# Nanobody mutations against ComF operon protein 2

The binder covers a mostly helical surface of ComF operon protein 2 from Sporolactobacillus, where small and nonpolar side chains lie between charged and polar ones. It is a 118-residue nanobody (VHH), numbered sequentially along its chain rather than by an antibody scheme. All structures and outcomes here come from prediction, and none has been measured in an experiment.

Target (possibly one domain of the protein): MIIHNMMEDAVKDILEKQWGNLSISCYCSECKMDVLAMSLNRLKPHYIRNRAGMMYTKANLMTEQSRATILTAIVESSKVVSAHPCHR

Starting binder: QVQLQESGGGLVQAGGSLRLSCAASGSISSFKLVGWYRQAPGKEREFVAAIIRGDVTLYADSVKGRFTISRDNAKNTVYLQMNSLKPEDTAVYYCAVLRSIEIERLYWGQGTQVTVSS

At the start, CDR3 lies against target Q65, A68 and T69, while CDR2 covers target L71, T72 and V75. Binder K32 and D55 form salt bridges with target E76 and K79, respectively. Mutations are always in the binder, and each mutant is built on and compared with the incumbent, the best design so far.

## 1. Y59N and L106D

Y59 in CDR2 only grazes target Q18 and N21. L106 in CDR3 rests on target E64, Q65 and A68, with a backbone hydrogen bond to Q65. The mutant scores far below the starting design and has no reliable pose. An aspartate beside target E64 may be repelled, though Y59N could also contribute.

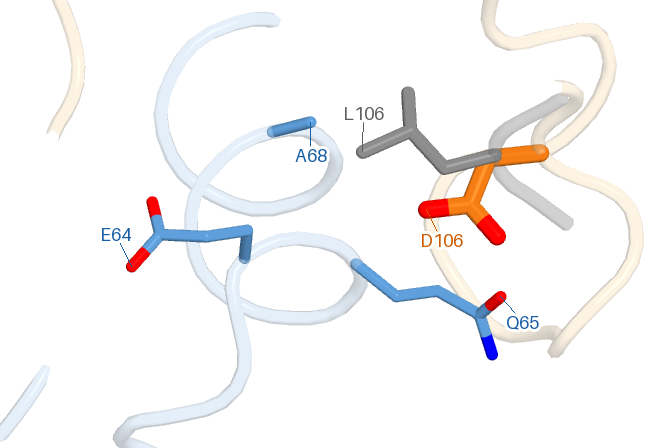
L106D is overlaid on the earlier pose beside target E64, Q65 and A68, with the old side chain gray, the new one orange and the target blue. The close-ups each come from a single predicted structure, whose polar contacts are dashed; the text goes by what most predictions agree on, which may be fewer bonds.

## 2. L33Y and E104Y

L33 in CDR1 touches target A68, while E104 in CDR3 lies on target T69 and makes a backbone hydrogen bond to Q65. The pair is expected to enhance affinity and becomes the incumbent. Y33 still meets A68, and Y104 contacts target M7 and T69 and hydrogen-bonds to the K44 backbone. Binder F47 and K64 lose their contacts, while R53 and L98 gain some. The rings may cover more surface, but neither can be credited alone.

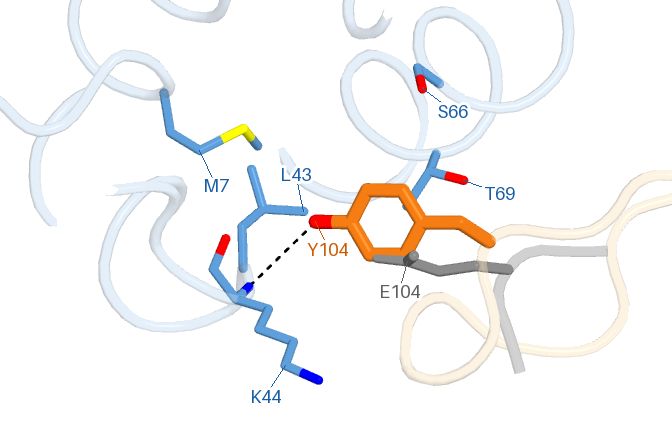
E104Y is shown with target M7, K44 and T69.

## 3. G54D and L58F

In CDR2, G54 has no stable contact, and L58 now sits against target Q18, N21 and L71. The mutant scores level with the incumbent and is not kept. F58 adds target L22 and V75, D54 finds no partner, and binder R53 leaves V75. Either both mutations are neutral or their effects cancel.

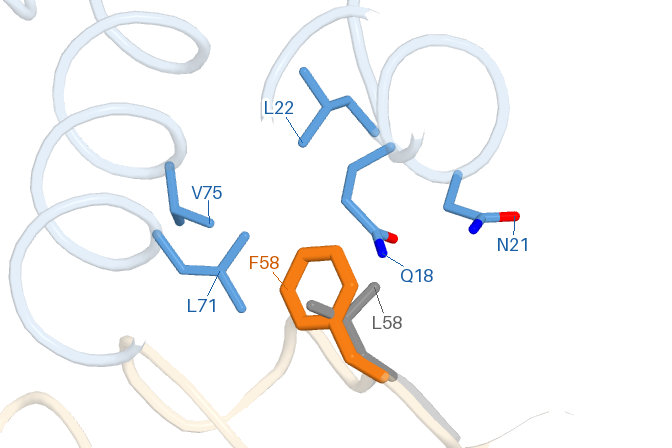
L58F is shown with target Q18, N21, L22, L71 and V75.

## 4. I52W and L106H

I52 in CDR2 fits against target L71, T72 and V75, and L106 covers target E64, Q65 and A68. This is a far poorer predicted binder, with no dependable placement. Tryptophan may be too bulky against the helix, or histidine may be a poor substitute for the leucine.

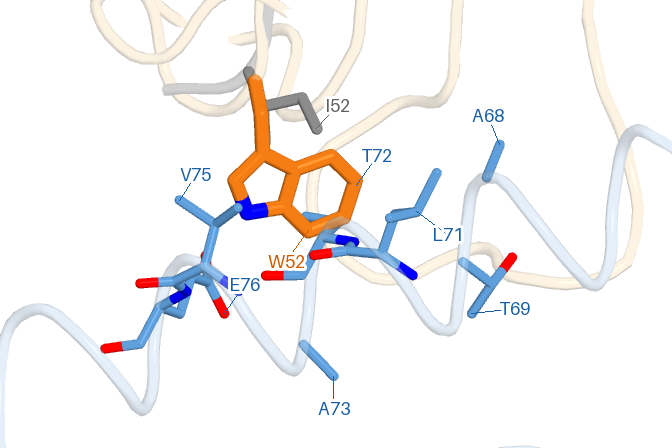
I52W is overlaid on the earlier pose near target L71, T72 and V75.

## 5. K32E

K32 in CDR1 lies along target T72 and forms a salt bridge with E76. Reversing its charge is expected to reduce affinity. E32 keeps only T72, and binder R53 loses target V75, E76 and K79. New hydrogen bonds from CDR3 do not compensate. The likely cause is that an attractive charge pair has become a repulsive one.

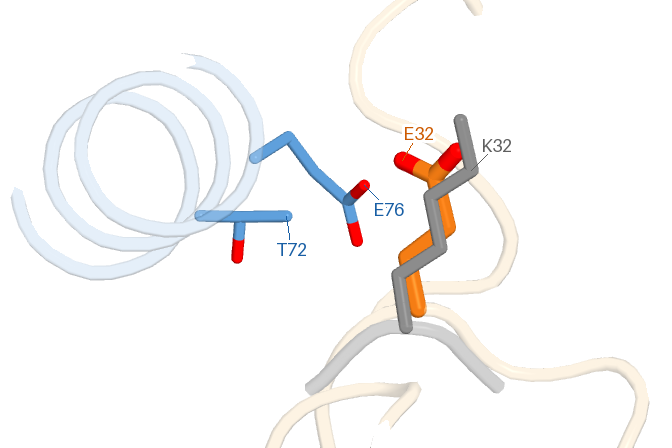
K32E is shown with target T72 and E76.

## 6. K32G and I52L

K32 pairs with target E76, and both it and I52 touch target T72; I52 also meets L71 and V75. The mutant scores below the incumbent. G32 hardly reaches T72, and L52 keeps only L71 and V75. Both the K32 salt bridge and the one from binder D55 to target K79 disappear. Lost charge pairing and looser packing are each plausible causes.

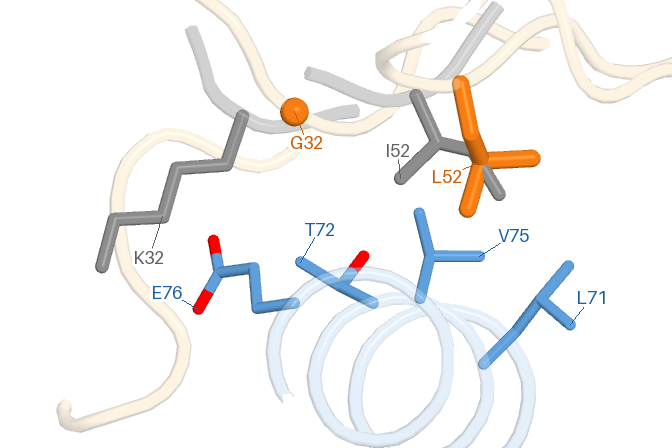
I52L and K32G are shown with target L71, T72, V75 and E76.

## 7. L58F

L58, which touches target Q18, N21 and L71, is now mutated alone. The result is a better predicted binder and takes over as incumbent. F58 contacts target Q18, L71 and V75, and framework R45 gains a salt bridge with target E64. The larger ring probably covers this nonpolar patch more fully, which suggests that G54D offset the benefit in mutant 3.

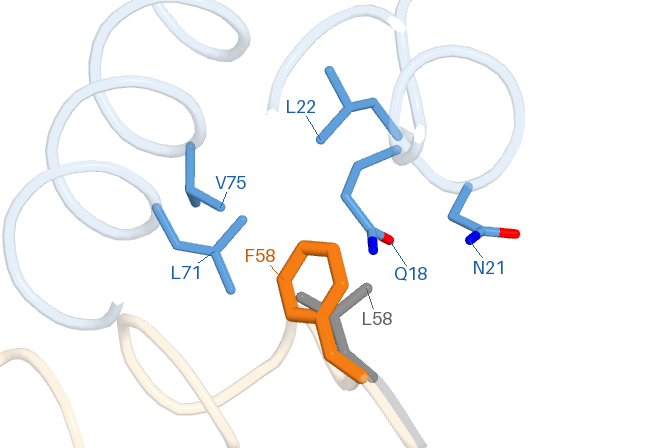
L58F is shown among target Q18, N21, L22, L71 and V75.

## 8. Y33W and Y104F

Y33 rests on target A68, and Y104 on target M7 and T69. Together the mutations are expected to reduce affinity sharply. W33 extends to target L71, but F104 loses M7 and the binder's R45 salt bridge breaks. The bulkier indole may shift the binder, or the missing hydroxyl may leave a ring poorly suited to its polar surroundings.

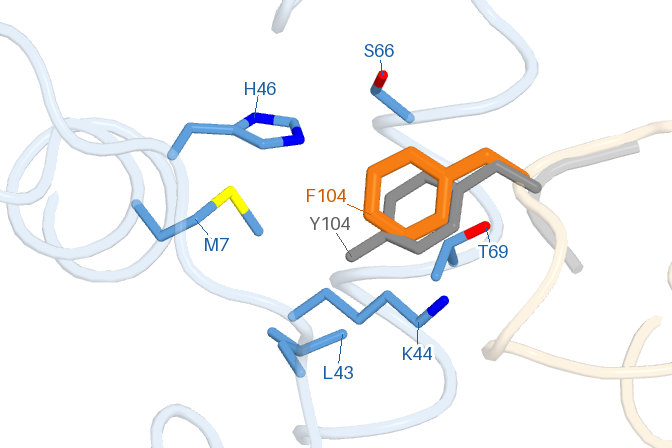
Y104F is shown with target M7, K44 and T69.

## 9. Y33S and L98Y

Y33 contacts target A68, next to where L98 of CDR3 meets target T69. The mutant scores far below the incumbent, and its position on the target is uncertain. Serine could leave a gap over A68, while tyrosine could crowd the helix.

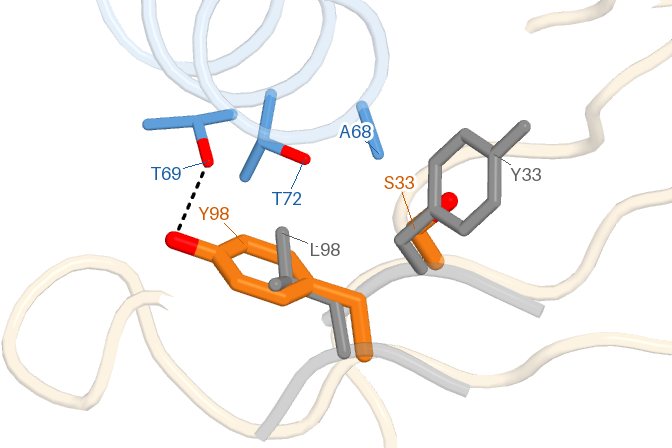
L98Y and Y33S are shown with target A68, T69 and T72.

## 10. K32G and I52L

This pair returns on the incumbent carrying F58, where K32 still meets target T72 and E76, and I52 meets target L71, T72 and V75. It is again a poorer predicted binder. Both positions largely withdraw from T72, although binder L98 picks it up, and the salt bridges from binder K32, R45 and D55 are lost. F58 apparently cannot make up for these losses.

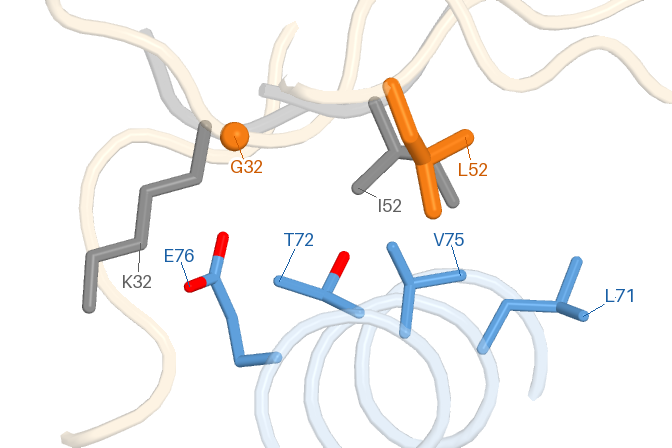
I52L and K32G are drawn beside target L71, T72, V75 and E76.

## 11. F58P

F58 spans target Q18, L71 and V75. With proline there, the design scores below the incumbent. P58 reaches only L71, and the binder's R45 salt bridge is lost. Proline is probably too short to cover the patch and may also distort the strand.

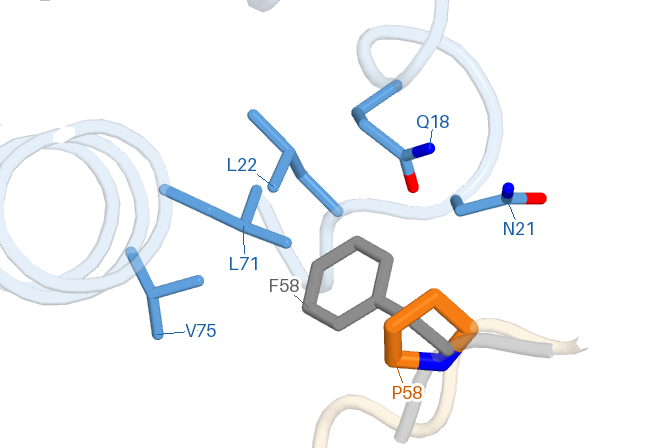
F58P is shown with target Q18, L71 and V75.

## 12. I101R

I101 in CDR3 touches target R42, T69 and T72. Arginine is expected to leave affinity about unchanged and is not adopted. R101 holds no lasting contact, but binder I103 now leans on target T69 and makes a backbone hydrogen bond to it. The loop appears able to compensate through a neighbor.

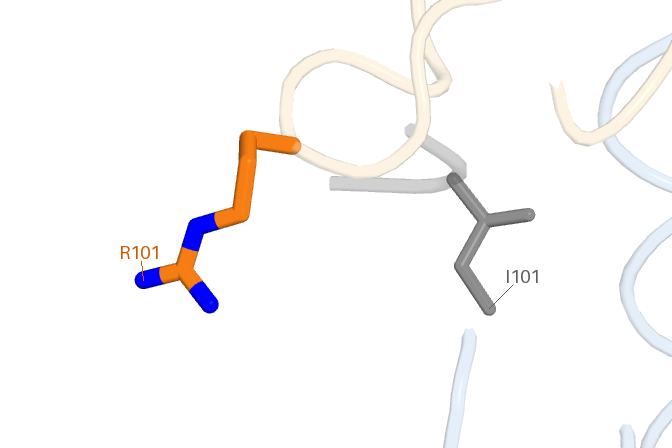
I101R is shown with the old binder overlaid on the new pose and no target residue near enough to draw.

## 13. Y33H and D55W

Y33 sits on target A68, and D55 in CDR2 pairs with target K79. The mutant is a far poorer predicted binder, for which no convincing pose emerges. Tryptophan cannot form the salt bridge, and histidine puts a more polar ring over A68; either could be responsible.

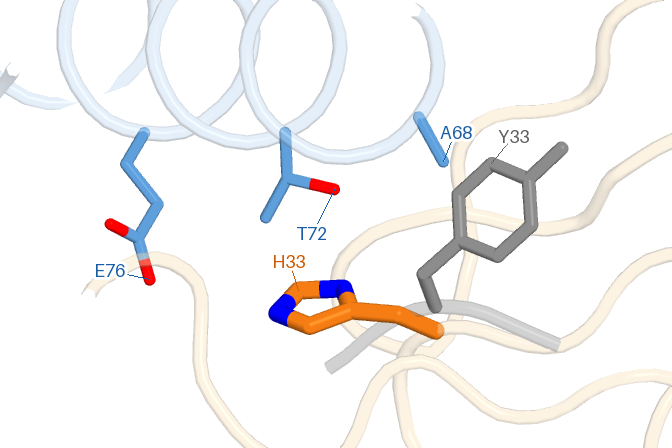
Y33H is overlaid on the earlier pose near target A68, T72 and E76.

## 14. Y104N and R105S

Y104 contacts target M7 and T69, while its CDR3 neighbor R105 only brushes target Q65. The mutant scores about the same as the incumbent, which stays. N104 lies against Q65 and hydrogen-bonds to target S66 and T69, and S105 remains peripheral. Polar contacts seem able to stand in for the ring's packing.

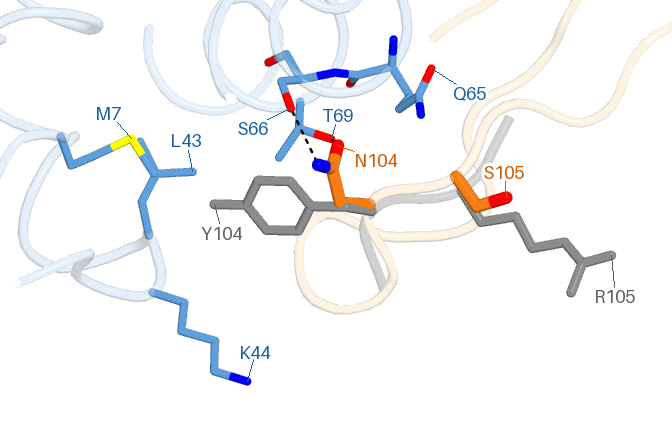
Y104N and R105S are shown with target M7, Q65, S66 and T69.

## 15. Y33Q and L106S

Both Y33 and L106 touch target A68, and L106 also covers E64 and Q65. The pair is expected to reduce affinity greatly, and the model finds no trustworthy pose. Two polar replacements plausibly strip away the nonpolar cover around A68.

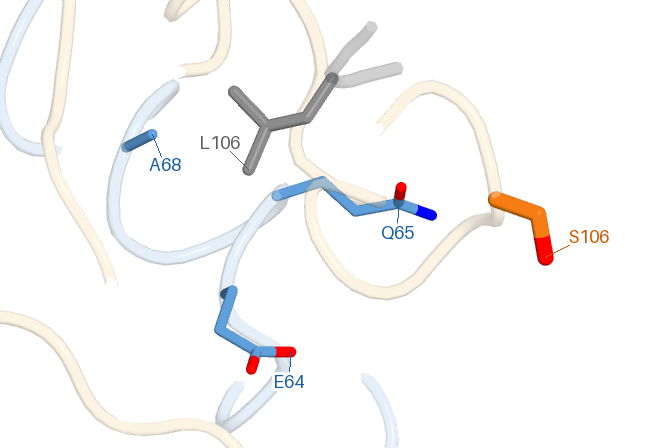
L106S is overlaid on the earlier pose beside target E64, Q65 and A68.

## 16. Y33L and I52N

Y33 meets target A68, and I52 meets target L71, T72 and V75. The mutant scores far below the incumbent and cannot be placed with confidence. Since the starting design binds in the model with L33, suspicion falls more on asparagine, a polar amide facing a largely nonpolar patch.

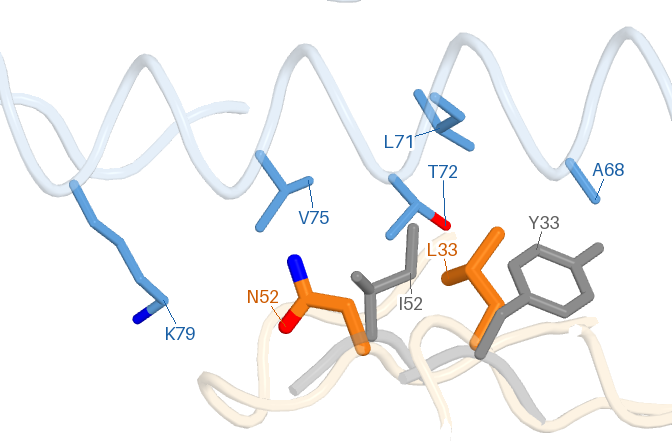
I52N and Y33L are overlaid on the earlier pose near target A68, L71, T72 and V75.

## 17. I103T and Y104P

In CDR3, I103 makes no consistent contact, and Y104 lies on target M7 and T69. This is a better predicted binder, and both mutations pass into the incumbent. T103 stays free, while P104 touches T69 and makes a backbone hydrogen bond to target Q65. Binder F58 gains target L22, and binder I101 gains target A73. Proline may stiffen the loop in a favorable shape, though its effect cannot be separated from that of I103T.

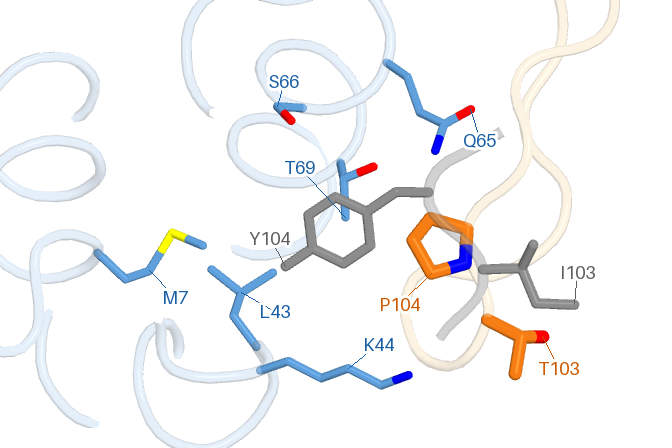
Y104P and I103T are shown with target M7, Q65, S66 and T69.

## 18. Y33W and R105T

Y33 rests on target A68, and R105 skims target Q65. The mutant scores below the incumbent. W33 and T105 make the same contacts as the residues they replace, so the contacts do not explain the drop. Both mutants carrying W33 lose ground, which hints that tryptophan fits less well than tyrosine.

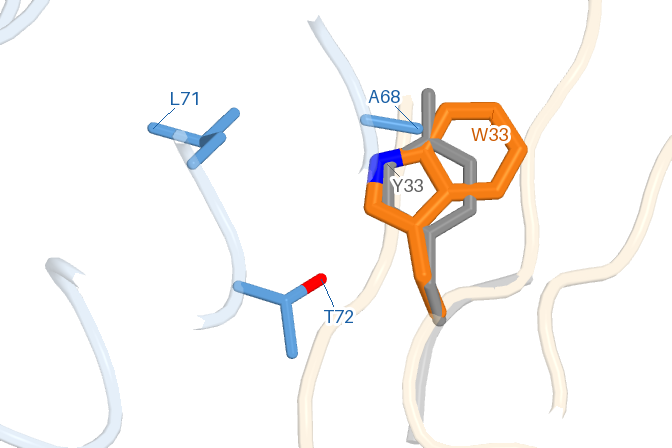
Y33W is shown with target A68, L71 and T72.

## 19. R53F

R53 in CDR2 lies along target E76 and K79 and forms a salt bridge with E76. Phenylalanine gives a comparable predicted binder and is not retained. F53 contacts target V75, E76 and K79, so added packing may balance the lost charge pair.

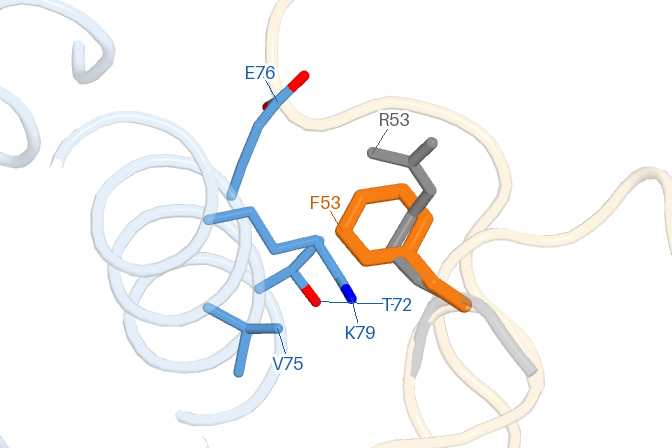
R53F is shown with target T72, V75, E76 and K79.

## The resulting design

The best design is mutant 17, which carries L33Y, L58F, I103T and E104P relative to the start. It scores far above the starting design, and its interface is predicted with confidence.

Final binder: QVQLQESGGGLVQAGGSLRLSCAASGSISSFKYVGWYRQAPGKEREFVAAIIRGDVTFYADSVKGRFTISRDNAKNTVYLQMNSLKPEDTAVYYCAVLRSIETPRLYWGQGTQVTVSS

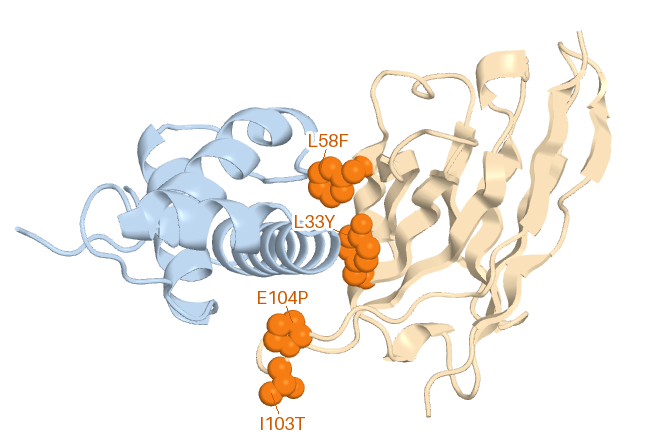
The whole final complex shows the target in pale blue and the binder in pale orange, with side chains that differ from the start as orange spheres.

## What the predictions favor

The predictions favor nonpolar cover along the target helix, flanked by complementary charges. Binder I52 suits target L71, T72 and V75, and phenylalanine at binder position 58 extends that cover toward target Q18 and L22. Around target Q65, A68 and T69, the preferred binder residues are Y33, L98 and L106, although this evidence comes from paired mutations.

Target E76 favors a positive partner at binder position 32. The best design also pairs binder D55 with target K79 and binder R45 with target E64. Binder positions 53 and 101 are more forgiving. Position 104 accepts quite different side chains and does best as proline alongside T103.

The clearest things to avoid are a negative charge at binder position 32 and proline at 58. Polar replacements at 52 or 106, tryptophan at 33, 52 or 55, tyrosine at 98, and serine, histidine or glutamine at 33 all occur only in poorer predicted binders, though each is tested together with another mutation.